The starting design is a nanobody directed at PqqD, the peptide chaperone of pyrroloquinoline quinone biosynthesis, from Myxococcia.

Target: MGCATVRPRHDRALLEGRSVSDDARRPVLARRARLRWDAARSRHVVVVPEGVLALTEEGAEITALLDGQRSLRAVIDAVAGAHPEAPRELVEADVREFVQRLVERGYVTLEAP

Starting nanobody: EVQLVESGGGLVQPGGSLRLSCTASGMINLPNIMGWYRQAPGNQRELAATISSGGIINYADSVKGRFTISRDKNTVYLQMNSLKPEDTAVYYCHLQLFVSKNFDEHYWGQGTQVTVSS

The two are predicted to dock like this:
Amino acid sequence: MGCATVRPRHDRALLEGRSVSDDARRPVLARRARLRWDAARSRHVVVVPEGVLALTEEGAEITALLDGQRSLRAVIDAVAGAHPEAPRELVEADVREFVQRLVERGYVTLEAP
Amino acid sequence: EVQLVESGGGLVQPGGSLRLSCTASGMINLPNIMGWYRQAPGNQRELAATISSGGIINYADSVKGRFTISRDKNTVYLQMNSLKPEDTAVYYCHLQLFVSKNFDEHYWGQGTQVTVSS
């Protein structure tokens, strides 16, 4: 594949910085956070000691993949593969934004490869 | 993290008034809805009034015209006039914080008792 001598564009220095732009890191729910089904409201939630995160169906789909066993790239690929009708670039942006917000709020950690 | 501190409940005679307040500590600059839900003994928790960070207000039909919700930044107030025995309940402050298009956070206060009795 010559034209796309396409290389990951992430900076190696960012691997030590634990950035969500680093596709090799493995997102995982923090120990204090638990994915649960809320039967009363027919939706998935993430439960933490101080409150509850109500998830959309799309948020639940992504969250279910955050088990520390797969890279952020693998999470993106899985979600994009499940939604072939959607432009891949938009799916990727949505997954990155969602994971980034969970990391910022302390619900997800990024583990080294 | 975010905590909600409620005050202003108590015992009042029918036709009286009370003012509840709730302050969100640690609240951040994100779109949100704050408000009050109430729960009488043996009943499910029900909405009383809400106000968004953009100023959109919603009232339950049972309180419309008698209750007024207002907001100053991270503090919401519920002015309750013409109180009836049916308004007797624990009133819970609620915050819904819109963090992402794919999730929002929900927080509740500890509750404050309002009792309307002669």

Every structure and binding effect described here comes from computation, not experiment. Numbering runs sequentially along each chain rather than following an antibody scheme.

The binder grips mainly through CDR3. The backbones of its N102, D104 and H106 hydrogen bond to target T56, A54 and V52, running along an exposed strand. Binder F103 lies between that strand and a helix, against target L53, L55, F98, R101 and L102. On either side, binder K101 and E105 form salt bridges with target D94 and R105, while binder Y107 rests on target E50 and G51.

Each step makes substitutions in the incumbent, the best design so far. Substitutions always refer to the binder.

## Step 1

Problem: Do L97V, F103Y, D104P and Y107L together compromise predicted binding?

Solution: Yes, severely, and no reliable pose emerges. Proline lacks an amide hydrogen, so it may disrupt the pairing with target A54, while tyrosine brings a hydroxyl to a largely greasy site. Neither is tested alone.

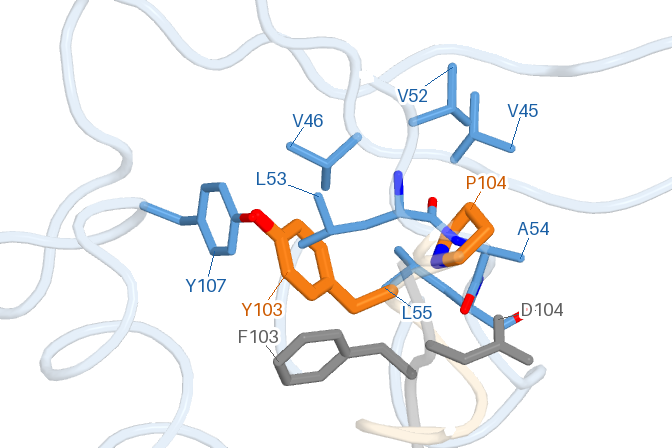
F103Y and D104P, laid onto the earlier pose near target L53, A54 and L55, with old side chains gray, new ones orange and target residues blue. Each close-up shows one of several predicted models, with close polar atoms joined by dashes; only those that persist from model to model count as bonds in the text.

## Step 2

Problem: Would ordering D104E be expected to give a better binder?

Solution: No, a worse one. The longer acid keeps the backbone bond to target A54 and adds packing against it, so the contacts do not explain the decline.

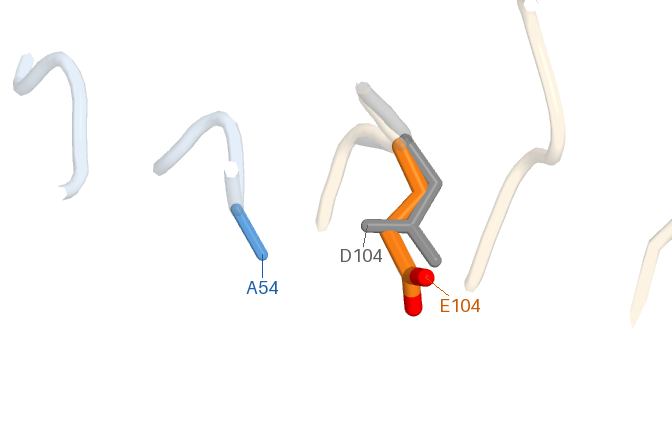
D104E beside target A54.

## Step 3

Problem: Is F103M enhancing, neutral or detrimental for predicted affinity?

Solution: Enhancing. Methionine keeps the ring's contacts with target L53, F98, R101 and L102 but gives up L55, and binder E105 stops packing on target L53. A flexible hydrophobic chain may fit this site more comfortably than a rigid ring. F103M is carried forward.

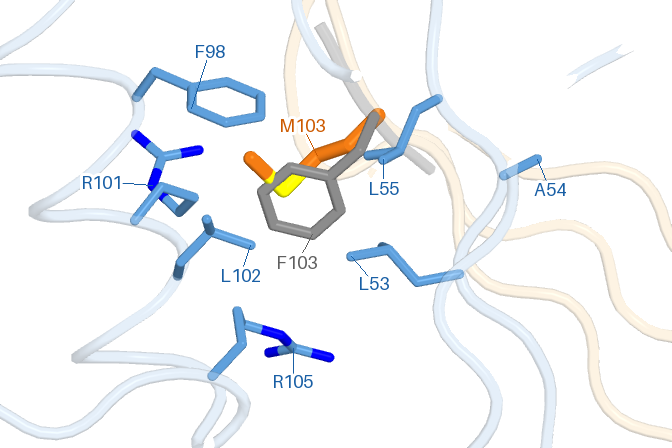
F103M among target L53, L55, F98, R101 and L102.

## Step 4

Problem: With K101P, N102R, M103F and D104N, how would the binder fare against the incumbent?

Solution: Likely far worse, and its placement is uncertain. The set removes the lysine that pairs with target D94 and alters both the hydrophobic contact and its strand-pairing neighbours, so the cause cannot be singled out.

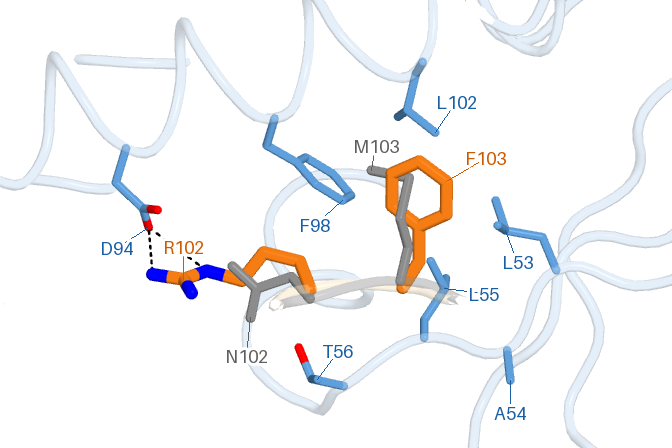
N102R and M103F near target L53, T56, D94 and F98.

## Step 5

Problem: If you tried D104N, what outcome would you anticipate?

Solution: A large predicted decline. Asparagine has aspartate's shape without its charge, and the backbone bond to target A54 survives. The contacts offer no explanation.

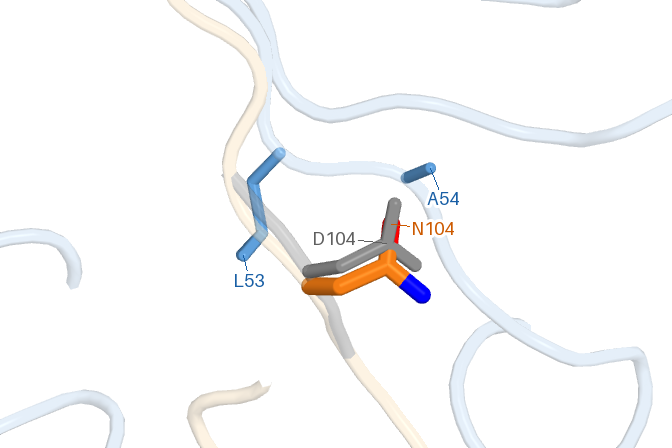
D104N beside target L53 and A54.

## Step 6

Problem: Is binding compromised by S100R, N102I, M103S and Y107E?

Solution: Yes, badly, in a prediction that settles on no clear pose. Serine is too small to replace methionine's packing. The new arginine may also be repelled by target R101, and the glutamate by target E50.

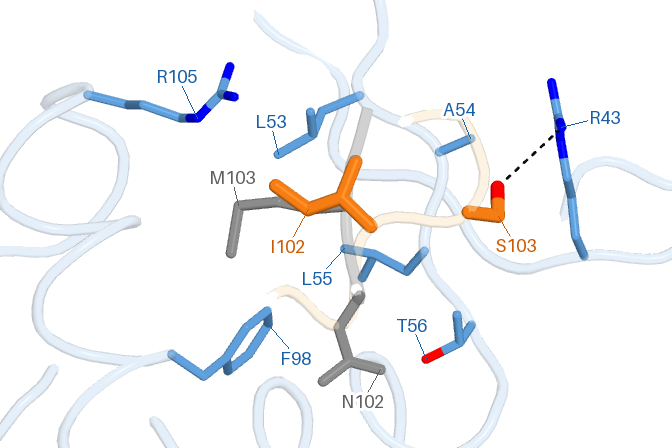
N102I and M103S near target L53, L55, T56 and F98.

## Step 7

Problem: Would S100H make a better binder than the incumbent?

Solution: Yes, it is predicted to. Serine only grazes target R101, whereas histidine packs on both R101 and F98. Covering more of this helix apparently outweighs losing binder K101's salt bridge to target D94 and binder V99's packing on target R101 and R105. S100H is kept.

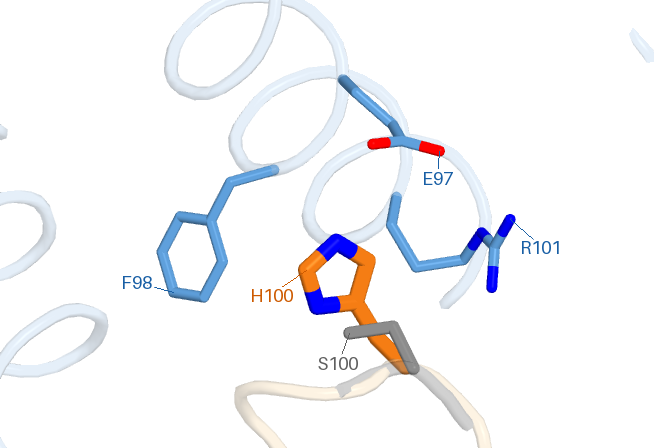
S100H against target E97, F98 and R101.

## Step 8

Problem: How would you classify the combined effect of H100S, N102D, M103F and D104T?

Solution: Strongly detrimental to predicted affinity. Backbone pairing holds and the salt bridge to target D94 returns, but histidine's packing is gone and the new aspartate sits near the like charge of target E58. Those changes, along with undoing F103M, may all contribute.

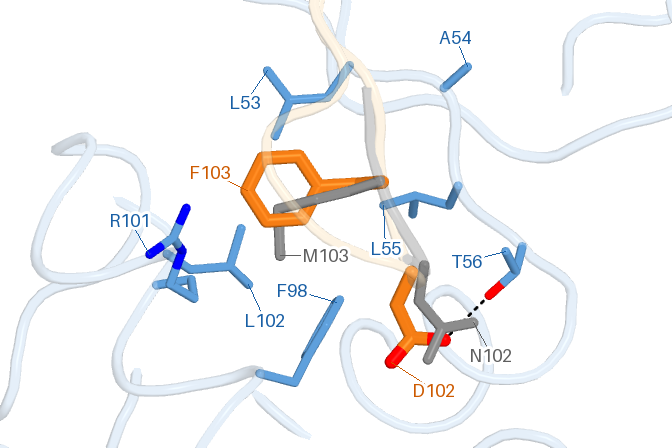
M103F and N102D near target L53, T56, F98 and L102.

## Step 9

Problem: Were the binder to carry I56T, N102D, M103F and D104S, how would it compare?

Solution: Likely far below the incumbent. Binder position 56, in CDR2, has no lasting target contact either way, and serine keeps the bond to target A54. Aspartate again lies near target E58 and phenylalanine again replaces methionine, making both plausible suspects.

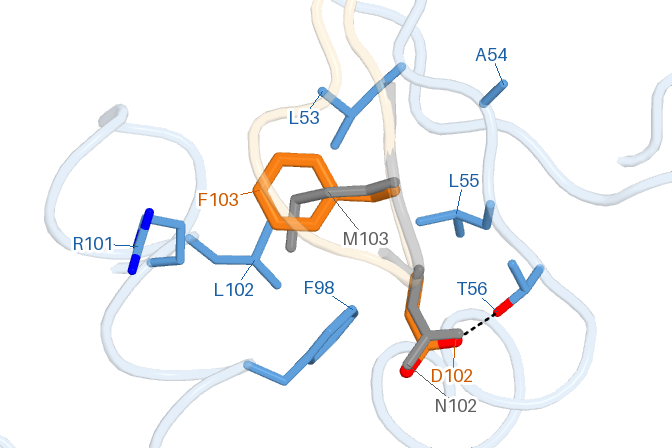
M103F and N102D beside target L55, T56, F98 and R101.

## Step 10

Problem: What would you anticipate from L97F, N102Q, E105I and H106P?

Solution: A steep predicted decline, with no dependable pose. Isoleucine cannot reproduce glutamate's bonds to target R105 and Y107, and proline may break the backbone pairing with target V52. Their separate costs are unknown.

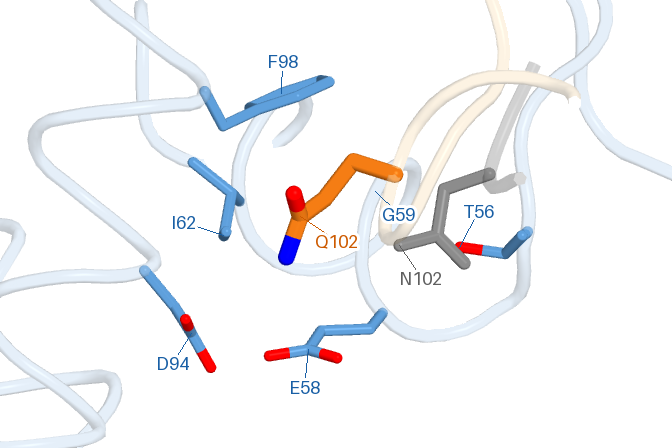
N102Q near target T56, E58, G59 and F98.

## Step 11

Problem: Do Q96E, N102M, D104S and Y107R compromise predicted binding?

Solution: They don't; they strengthen it. Binder M102 gives up asparagine's side-chain hydrogen bond to target T56 but keeps the backbone pairing, and it packs on target E58, G59, D94 and F98. Binder R107 keeps tyrosine's packing on target E50, adding a salt bridge to it and a hydrogen bond to target Y107.

Binder S104 still pairs with target A54, and binder E96 makes no steady contact. Elsewhere, binder K101 regains target D94 and binder V99 regains target R105. Broader packing and complementary charge are plausible reasons for the gain, though no substitution can take sole credit. All four are carried forward.

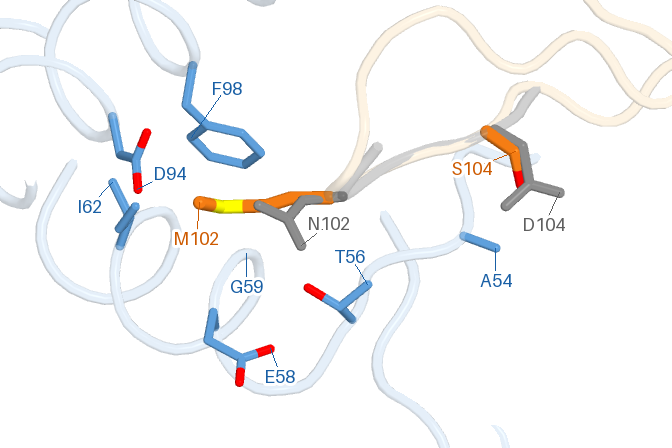
N102M and D104S near target A54, T56, E58, G59, D94 and F98.

## Step 12

Problem: Would ordering M102N, M103F, E105S and R107S give a better binder?

Solution: No, the prediction is much worse and the pose unresolved. Both methionines go, and the short serines cannot form the salt bridges to target R105 and E50, probably weakening several holds at once.

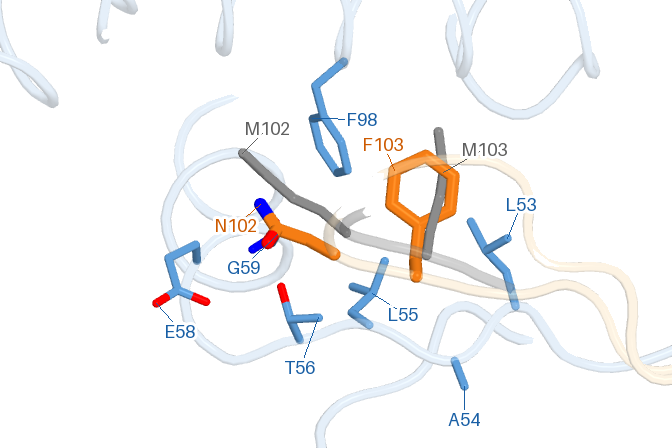
M102N and M103F, laid onto the earlier pose near target L53, T56 and F98.

## Step 13

Problem: Does K101G enhance predicted affinity, reduce it or leave it unchanged?

Solution: It reduces it. The salt bridge to target D94 disappears, and glycine merely brushes target T56. Step 7 improves despite losing that bridge, so a floppier loop may be part of the cost here.

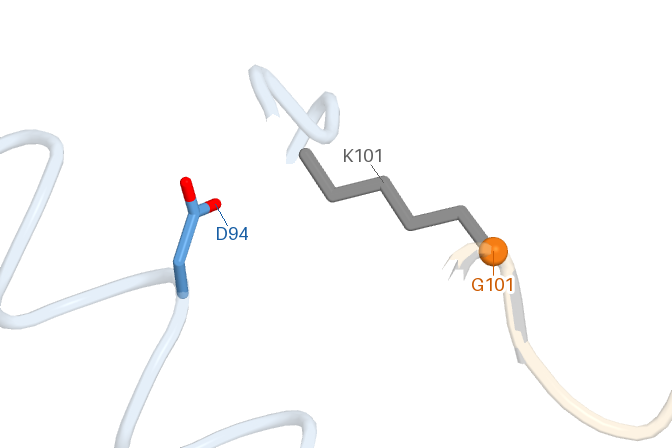
K101G beside target D94.

## Step 14

Problem: How would a binder carrying E105Q fare against the incumbent?

Solution: Likely far worse, with no trustworthy pose. Glutamate forms a salt bridge with target R105 and both hydrogen bonds to and packs on target Y107. Glutamine is nearly the same size but neutral, which suggests that the charge matters.

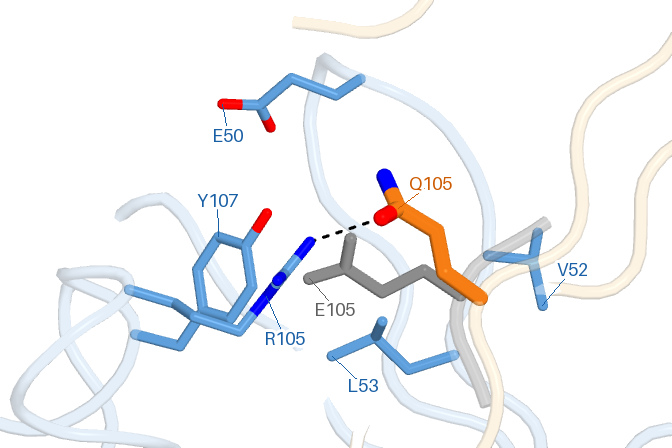
E105Q near target L53, R105 and Y107.

## Step 15

Problem: If you tried H100N, M102H, M103L and R107N, what would you expect?

Solution: A large drop in predicted binding. Binder H102 gains side-chain hydrogen bonds to target T56 and D94, but N100 loses touch with target E97. Binder L103 picks up target L55 while leaving F98 and R101, and binder N107 loses its hold on target E50 and Y107. The new bonds apparently cannot compensate.

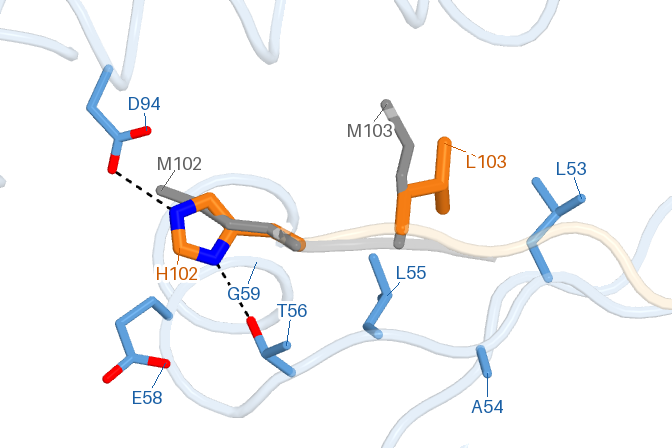
M102H and M103L near target L53, L55, T56, E58 and D94.

## Step 16

Problem: Do L30I, M103F, S104T and R107Y compromise binding?

Solution: Yes, the predicted loss is large. Binder position 30, in CDR1, stays clear of the target, and threonine preserves the bond to target A54. Phenylalanine regains target L55, while tyrosine packs on target E50 without arginine's polar bonds. Losing those bonds and reversing F103M are reasonable, though unseparated, explanations.

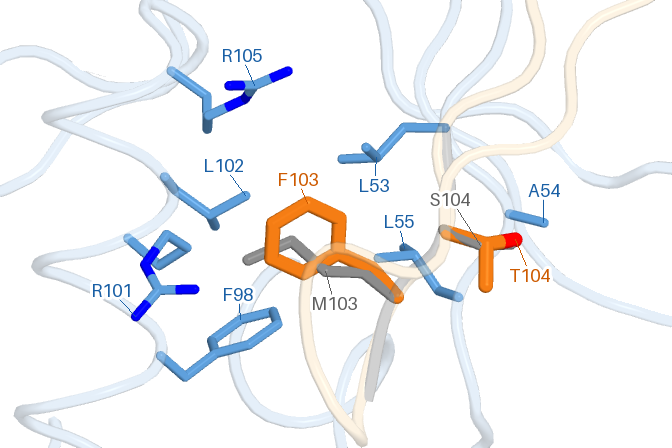
M103F and S104T near target L53, A54, L55 and F98.

## Step 17

Problem: Would E105W be expected to give a better binder?

Solution: No, a far worse one, which cannot be placed with confidence. Tryptophan adds bulk and removes the charge that pairs with target R105. Since glutamine also fares badly, the missing charge is the simpler inference.

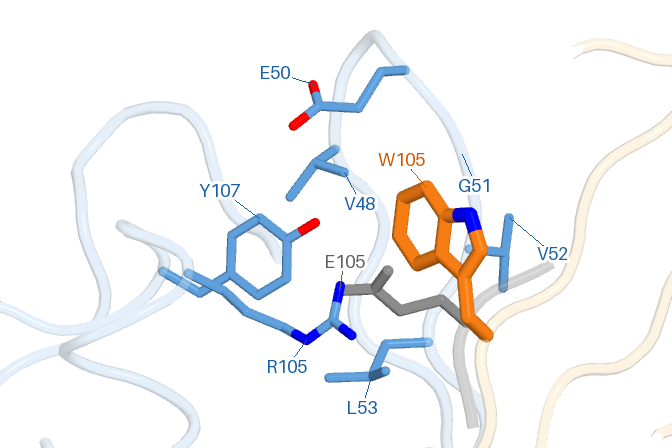
E105W near target L53, R105 and Y107.

## Step 18

Problem: Is H106T enhancing, neutral or detrimental?

Solution: Strongly detrimental to predicted affinity. The backbone bond to target V52 persists, although binder V99 stops packing on target R105. These contacts do little to explain so large a loss.

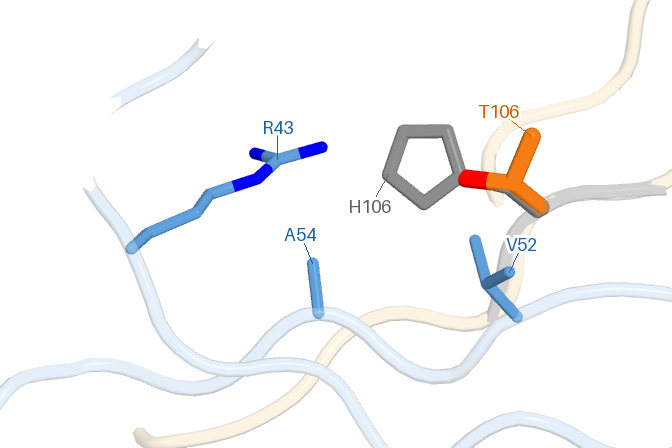
H106T near target R43, V52 and A54.

## What the target wants

The overall best is the design from step 11, carrying Q96E, S100H, N102M, F103M, D104S and Y107R. It has a confidently modelled interface and is predicted to bind far better than the start.

Final nanobody: EVQLVESGGGLVQPGGSLRLSCTASGMINLPNIMGWYRQAPGNQRELAATISSGGIINYADSVKGRFTISRDKNTVYLQMNSLKPEDTAVYYCHLELFVHKMMSEHRWGQGTQVTVSS

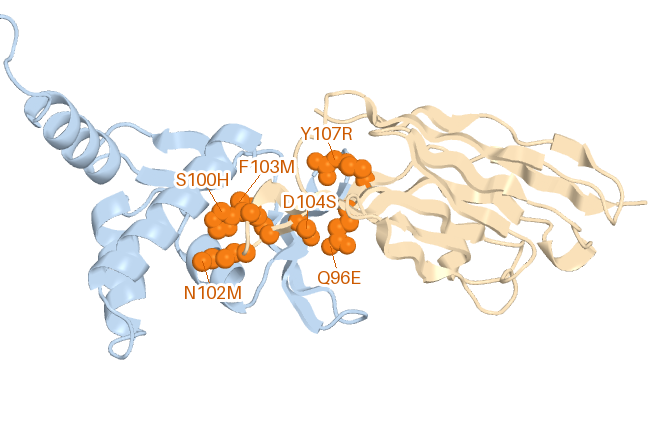
The final complex, with the target pale blue, the binder pale orange and side chains that differ from the start as orange spheres.

The predictions favor a CDR3 whose backbone pairs with target T56, A54 and V52 through binder positions 102, 104 and 106. Side chains still matter there: the best design has methionine, serine and histidine, respectively, although the first two are supported only in combination with other substitutions.

For packing, they favor flexible, hydrophobic methionine at binder 103, against target L53, F98, R101 and L102, and histidine at binder 100 to cover the helix around target F98 and R101. Around this core they favor complementary charges: glutamate at binder 105 for target R105, lysine at 101 for target D94 and, less directly tested, arginine at 107 for target E50.

They disfavor removing the charge at binder 105, returning to phenylalanine at 103, and placing glycine at 101, glutamate or asparagine at 104, or threonine at 106. Prolines in the paired stretch and an acid near target E58 also look risky, though they appear only alongside other substitutions.